# Shaping a minibinder against a bacterial cupin

The surface this binder covered was a patch of strands and loops, with a short helix alongside, on a cupin domain-containing protein from an Acidobacteriota bacterium. It mixed hydrophobic side chains with charged ones and accessible backbone.

Target sequence: MGPIRWEEIPREKIAEGVERQVIWGEKGTLARFFFAKGLHVAPHKHEAEQHTYVLEGRMRISAAGRDFELCAGEVLVIPTWIEHEVWFLEDCVVLDFFSPPREDWKEGRQAYLKGA

Starting minibinder, 94 residues: NPNEKKPLTPKQRKVLEEALKFSKGVVRFFAENPNFKGVDPADLAEYTAVYERFSPFVKARLAAGTISEAEVDEAIEMMDRLADANGRILAPLL

The binder's first helix lay along target residues Lys13 to Glu16, and its third helix ran past the target's Val41, Ala42 and His44. All structures and binding effects here were computed, and none was tested experimentally.

Each trial altered the best binder so far, called the template, and was compared with it.

## Trial 1: Phenylalanine in place of Asn33, tryptophan in place of Gly87

The binder's loop residue Asn33 touched target Tyr112, while Gly87, in the third helix, made a backbone-to-backbone hydrogen bond with target Ala42. The pair was predicted to weaken binding sharply and was dropped. No reliable complex emerged. Tryptophan may have crowded the backbones apart, though either change could have been responsible.

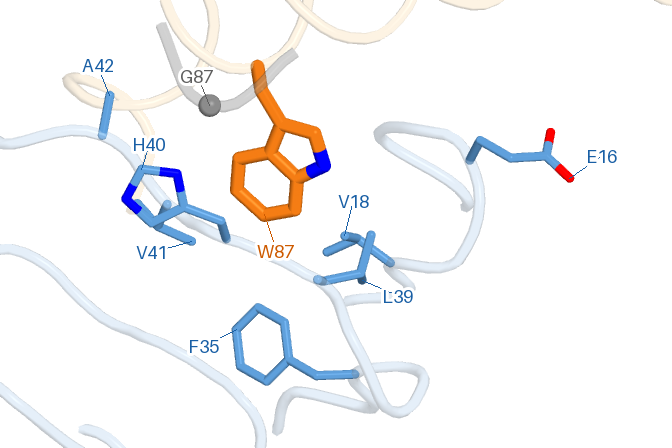
Tryptophan in place of Gly87 near target Val41 and Ala42, with the old residue gray, the new orange and the target blue. Throughout, dashed lines are the polar contacts of just the one model drawn; some don't hold up in repeat predictions, and the text doesn't count them.

## Trial 2: Arginine in place of Glu77

Glu77, in the third helix, had no lasting target contact. Reversing its charge left predicted binding about the same, and the template stayed. Arginine also remained clear of the target.

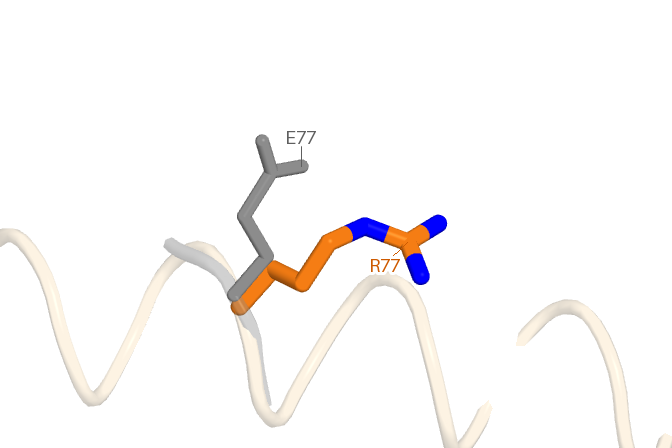
Arginine in place of Glu77, with no target residue close enough to draw.

## Trial 3: Leucine in place of Val26

Val26, in the first helix, rested against target Glu16. The variant was predicted to bind far more weakly and was discarded. Its placement became uncertain after adding just one carbon, suggesting a site sensitive to side-chain shape.

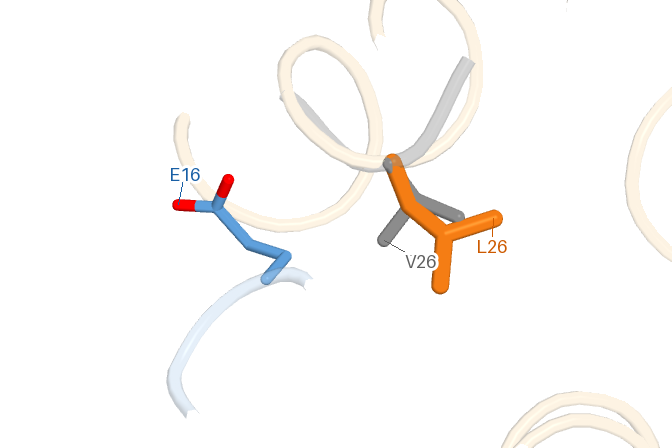
Leucine in place of Val26 beside target Glu16.

## Trial 4: Glutamate in place of Lys37, histidine in place of Arg61

Lys37, in a loop, touched target Ala111; Arg61, in the second helix, made no steady contact. Together the changes were predicted to strengthen binding, and both entered the template. Glu37 met target Gly108 and Ala111, and its backbone hydrogen-bonded to Tyr112. His61 stayed off the interface, making the loop the likelier explanation, although neither change was tried alone.

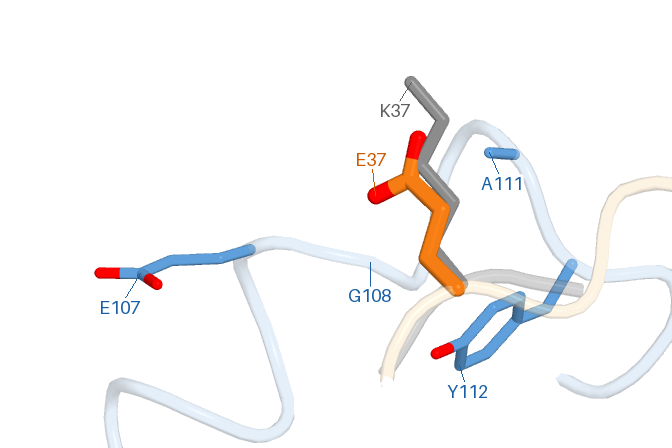
Glutamate in place of Lys37 near target Gly108, Ala111 and Tyr112.

## Trial 5: Phenylalanine in place of Gly38, tryptophan in place of Gly87

The binder's Gly38, in a loop, had no regular partner, while Gly87 hydrogen-bonded to the backbone of target Ala42. Predicted binding weakened greatly, so neither change was kept. The complex could not be modelled convincingly. Tryptophan at 87 was the common factor with trial 1, though losing a flexible loop glycine might also have mattered.

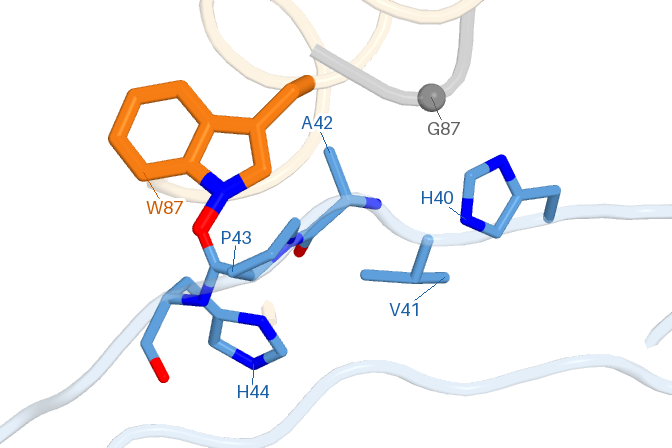
Tryptophan in place of Gly87 beside target His40 through His44.

## Trial 6: Methionine in place of Phe29, tyrosine in place of Leu94

Phe29, in the first helix, covered target Lys13, Ile14 and Ala15. The terminal Leu94 nestled against target Phe33, Phe35 and Val41, with a backbone hydrogen bond to Arg102. Predicted binding barely moved, and the template stood.

Tyr94 kept those contacts and added a hydrogen bond to target Asp96. Met29 traded Ile14 for Glu16, and the binder's Phe36 also lost Ile14. Gains and losses may have cancelled.

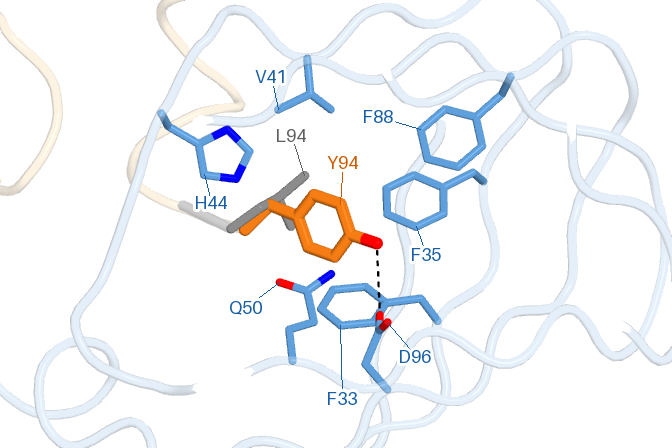
Tyrosine in place of Leu94 among target Phe33, Phe35, Val41 and Asp96.

## Trial 7: Leucine in place of Arg88

Arg88, in the third helix, leaned on target Ala42. The variant was predicted to bind about as tightly and was not adopted. Leucine made the same contact, which probably needed only a stretch of hydrocarbon.

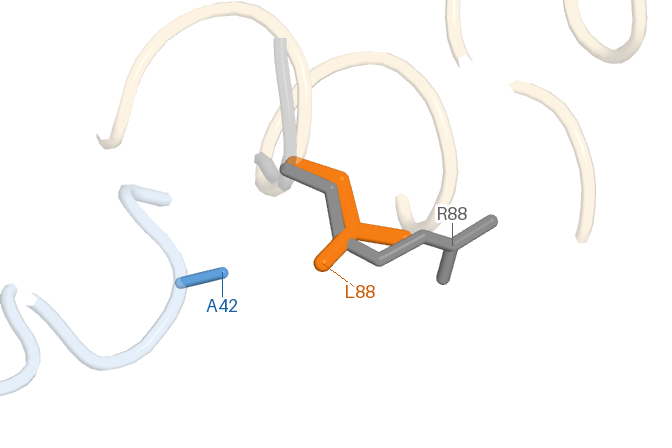
Leucine in place of Arg88 beside target Ala42.

## Trial 8: Leucine in place of Phe36, lysine in place of Leu90

The loop residue Phe36 touched target Ile14 and Tyr112. Leu90, in the third helix, sat against target Val18, Leu39 and Val41. The combination was predicted to weaken binding severely and was set aside. No dependable pose remained. Burying a charge among three hydrophobic side chains was a plausible cause, though it was not isolated.

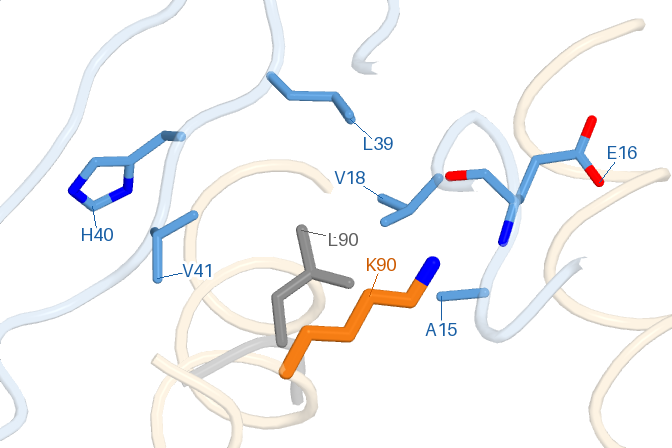
Lysine in place of Leu90, overlaid on the template's pose near target Val18, Leu39 and Val41.

## Trial 9: Aspartate in place of Glu32, glutamine in place of Ala91

Glu32, in the first helix, had no persistent contact; Ala91, in the third, fitted against target Ala42 and His44. This variant was predicted to bind much more weakly and went no further. Its position on the target was unresolved. Glutamine may have been too large, while aspartate could have unsettled its helix.

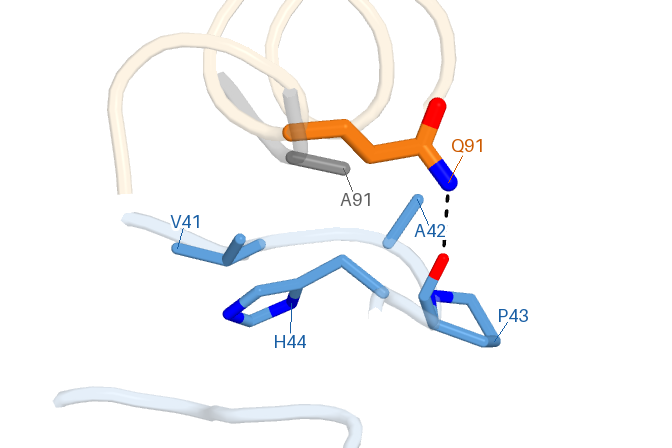
Glutamine in place of Ala91 near target Ala42 and His44.

## Trial 10: Leucine in place of Val26, histidine in place of Phe29

In the first helix, Val26 met target Glu16 and Phe29 covered target Lys13 through Ala15. Predicted binding weakened steeply, leaving the template unchanged. There was no trustworthy pose, but leucine alone had done the same in trial 3, so little could be learned about histidine.

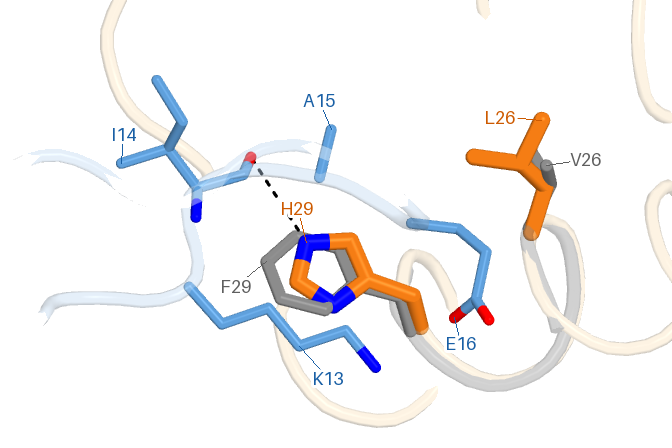
Leucine in place of Val26 and histidine in place of Phe29 along target Lys13 through Glu16.

## Trial 11: Arginine in place of Ala83

Ala83, in the third helix, only grazed target His40. The change was predicted to strengthen binding and was carried forward. Arginine lay against His40, its longer side chain probably spanning a gap that alanine had left open.

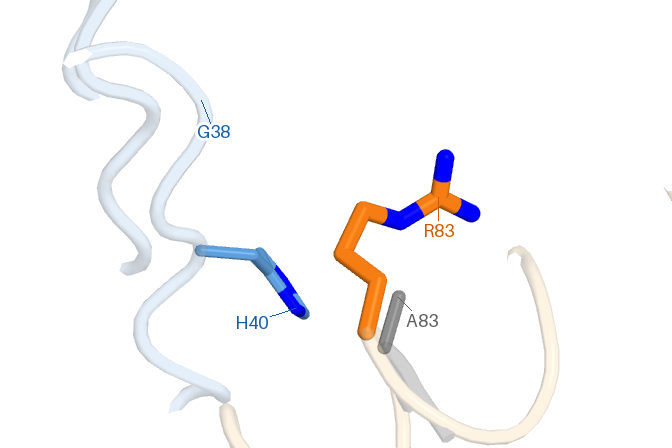
Arginine in place of Ala83 near target Gly38 and His40.

## Trial 12: Lysine in place of Pro34, tyrosine in place of Gly87

Pro34, in a loop, lacked a steady partner, whereas Gly87 held the backbone hydrogen bond to target Ala42. The pair was predicted to weaken binding drastically and was rejected. Again an aromatic residue at 87 came with an uncertain pose, consistent with crowding, although always alongside a second change.

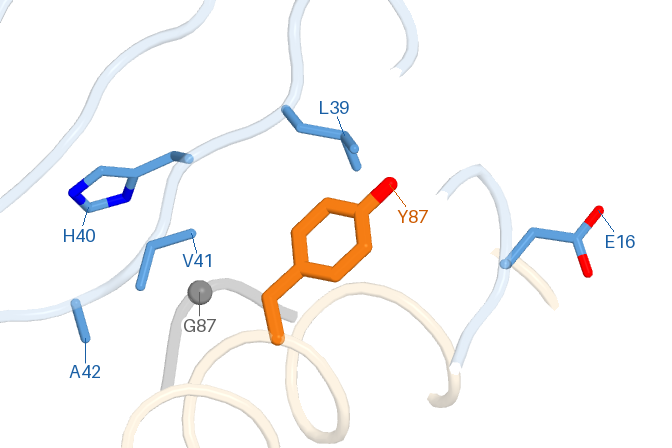
Tyrosine in place of Gly87 near target His40, Val41 and Ala42.

## Trial 13: Glutamate in place of Phe22, methionine in place of Leu93

Phe22, in the first helix, contacted target Glu16 and Leu39. Leu93, ending the third, brushed target Ile14, Ala15, Arg20 and Trp105. The variant was predicted to bind far more weakly and was not retained. No credible arrangement was found. Glutamate may have sacrificed hydrophobic contact while repelling Glu16; methionine's share was unknown.

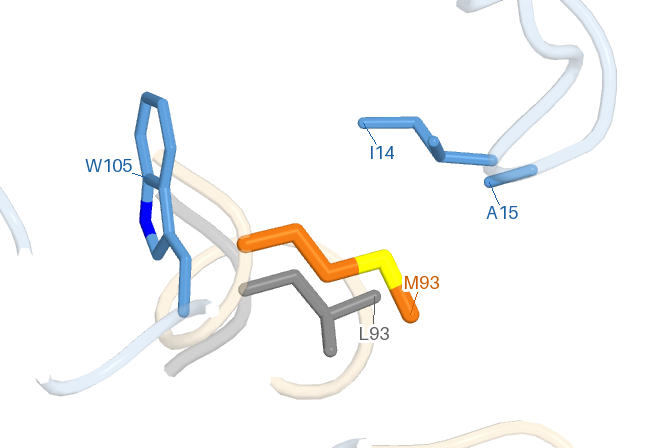
Methionine in place of Leu93 near target Ile14, Ala15 and Trp105.

## Trial 14: Glutamine in place of Phe36, tyrosine in place of Asn86

In this template, the loop's Phe36 touched target Tyr112, and Asn86, in the third helix, skimmed target Leu39 and His40. The variant was predicted to bind more tightly and became the template.

Gln36 hydrogen-bonded to the backbone of target Ile14. Tyr86 did likewise with Glu16 and pressed against Glu16 and Leu39. The binder's Phe22 also gained contact with target Gly17, and Leu90 with Leu39. Pairing polar tips with target backbone probably helped, but the two contributions could not be separated.

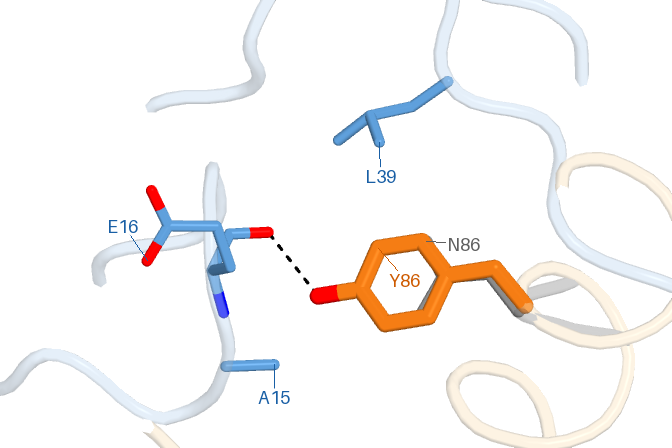
Tyrosine in place of Asn86 near target Ala15, Glu16 and Leu39.

## Trial 15: Alanine in place of Val26, lysine in place of Leu90

Val26 rested on target Glu16, and Leu90 on target Val18, Leu39 and Val41. These changes were predicted to weaken binding greatly, and the template stayed. The pose was indeterminate. Lysine's charge was again a suspect, but alanine may also have underfilled a shape-sensitive site.

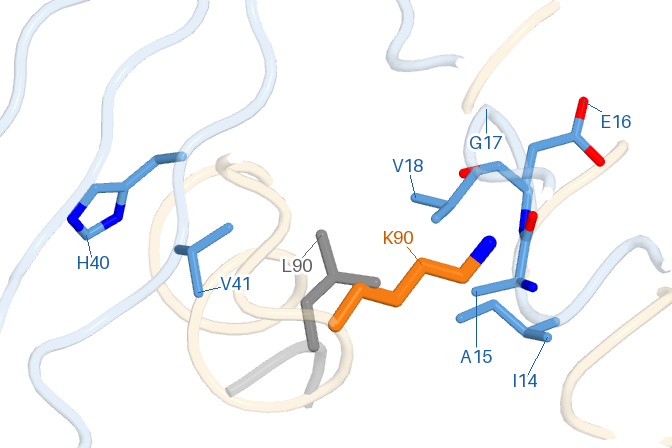
Lysine in place of Leu90, overlaid on the template's pose near target Val18 and Val41.

## Trial 16: Phenylalanine in place of Leu20

Leu20, in the first helix, did not consistently reach the target. Predicted binding was essentially unchanged, and leucine stayed. The ring found no target partner either.

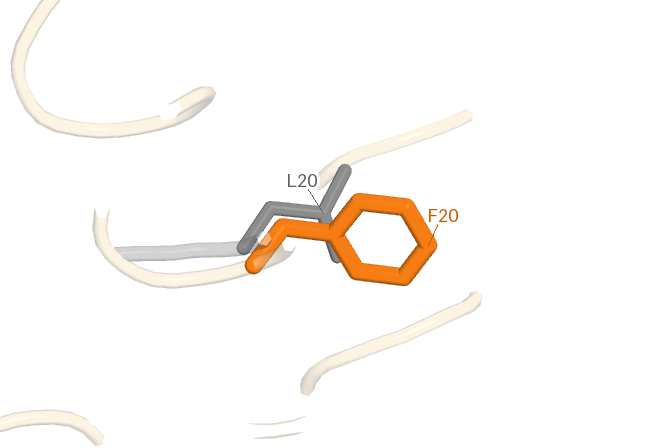
Phenylalanine in place of Leu20, with no target residue near enough to show.

## Trial 17: Tyrosine in place of Phe30, phenylalanine in place of Ala91

Phe30, in the first helix, lightly touched target Ala15, while Ala91 met target Ala42 and His44. The variant was predicted to bind much more weakly and was dropped.

Tyr30 still grazed Ala15, and Phe91 kept His44 but lost Ala42. The binder's Leu90 lost target Val41, although Leu93 gained Ile14. Bulk at 91 may have displaced the helix, which would also fit trial 9, but neither trial isolated it.

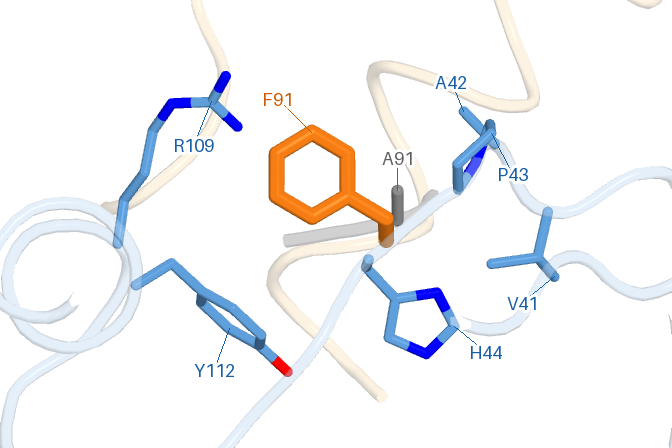
Phenylalanine in place of Ala91 near target Val41, Ala42 and His44.

## The final design

The best design came from trial 14 and was predicted to bind far more tightly than the start, with a confidently modelled interface. It carried Gln36, Glu37, His61, Arg83 and Tyr86, although Glu37's earlier contacts were no longer evident.

Final sequence: NPNEKKPLTPKQRKVLEEALKFSKGVVRFFAENPNQEGVDPADLAEYTAVYERFSPFVKAHLAAGTISEAEVDEAIEMMDRLRDAYGRILAPLL

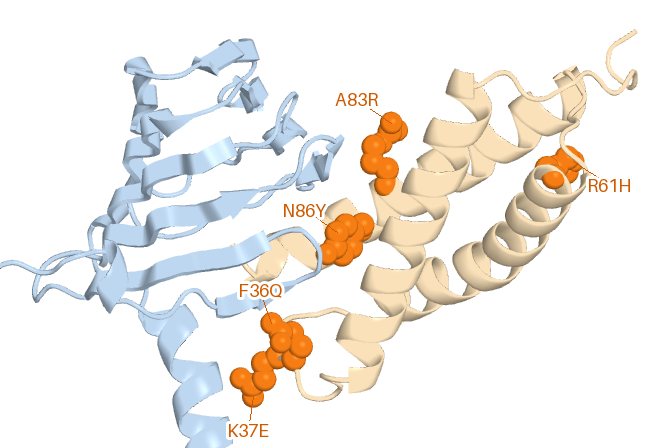
The final complex, with the target pale blue, the binder pale orange and the changed side chains as orange spheres.

## What this target wants

The predictions favored hydrophobic binder residues at the centre: Leu90 against target Val18, Leu39 and Val41, and Leu94 against target Phe33, Phe35 and Val41. Along target Lys13 to Gly17, they favored keeping Phe22, Val26 and Phe29. Near target Ala42, they favored the small Gly87 and Ala91, while position 88 accepted arginine or leucine.

Around that core, predicted gains came with Arg83 reaching target His40, and with Gln36 and Tyr86 together hydrogen-bonding to target backbone.

The predictions argued against leucine at 26 and, on evidence from paired changes only, against bulk at 87 or 91, lysine at 90 and glutamate at 22.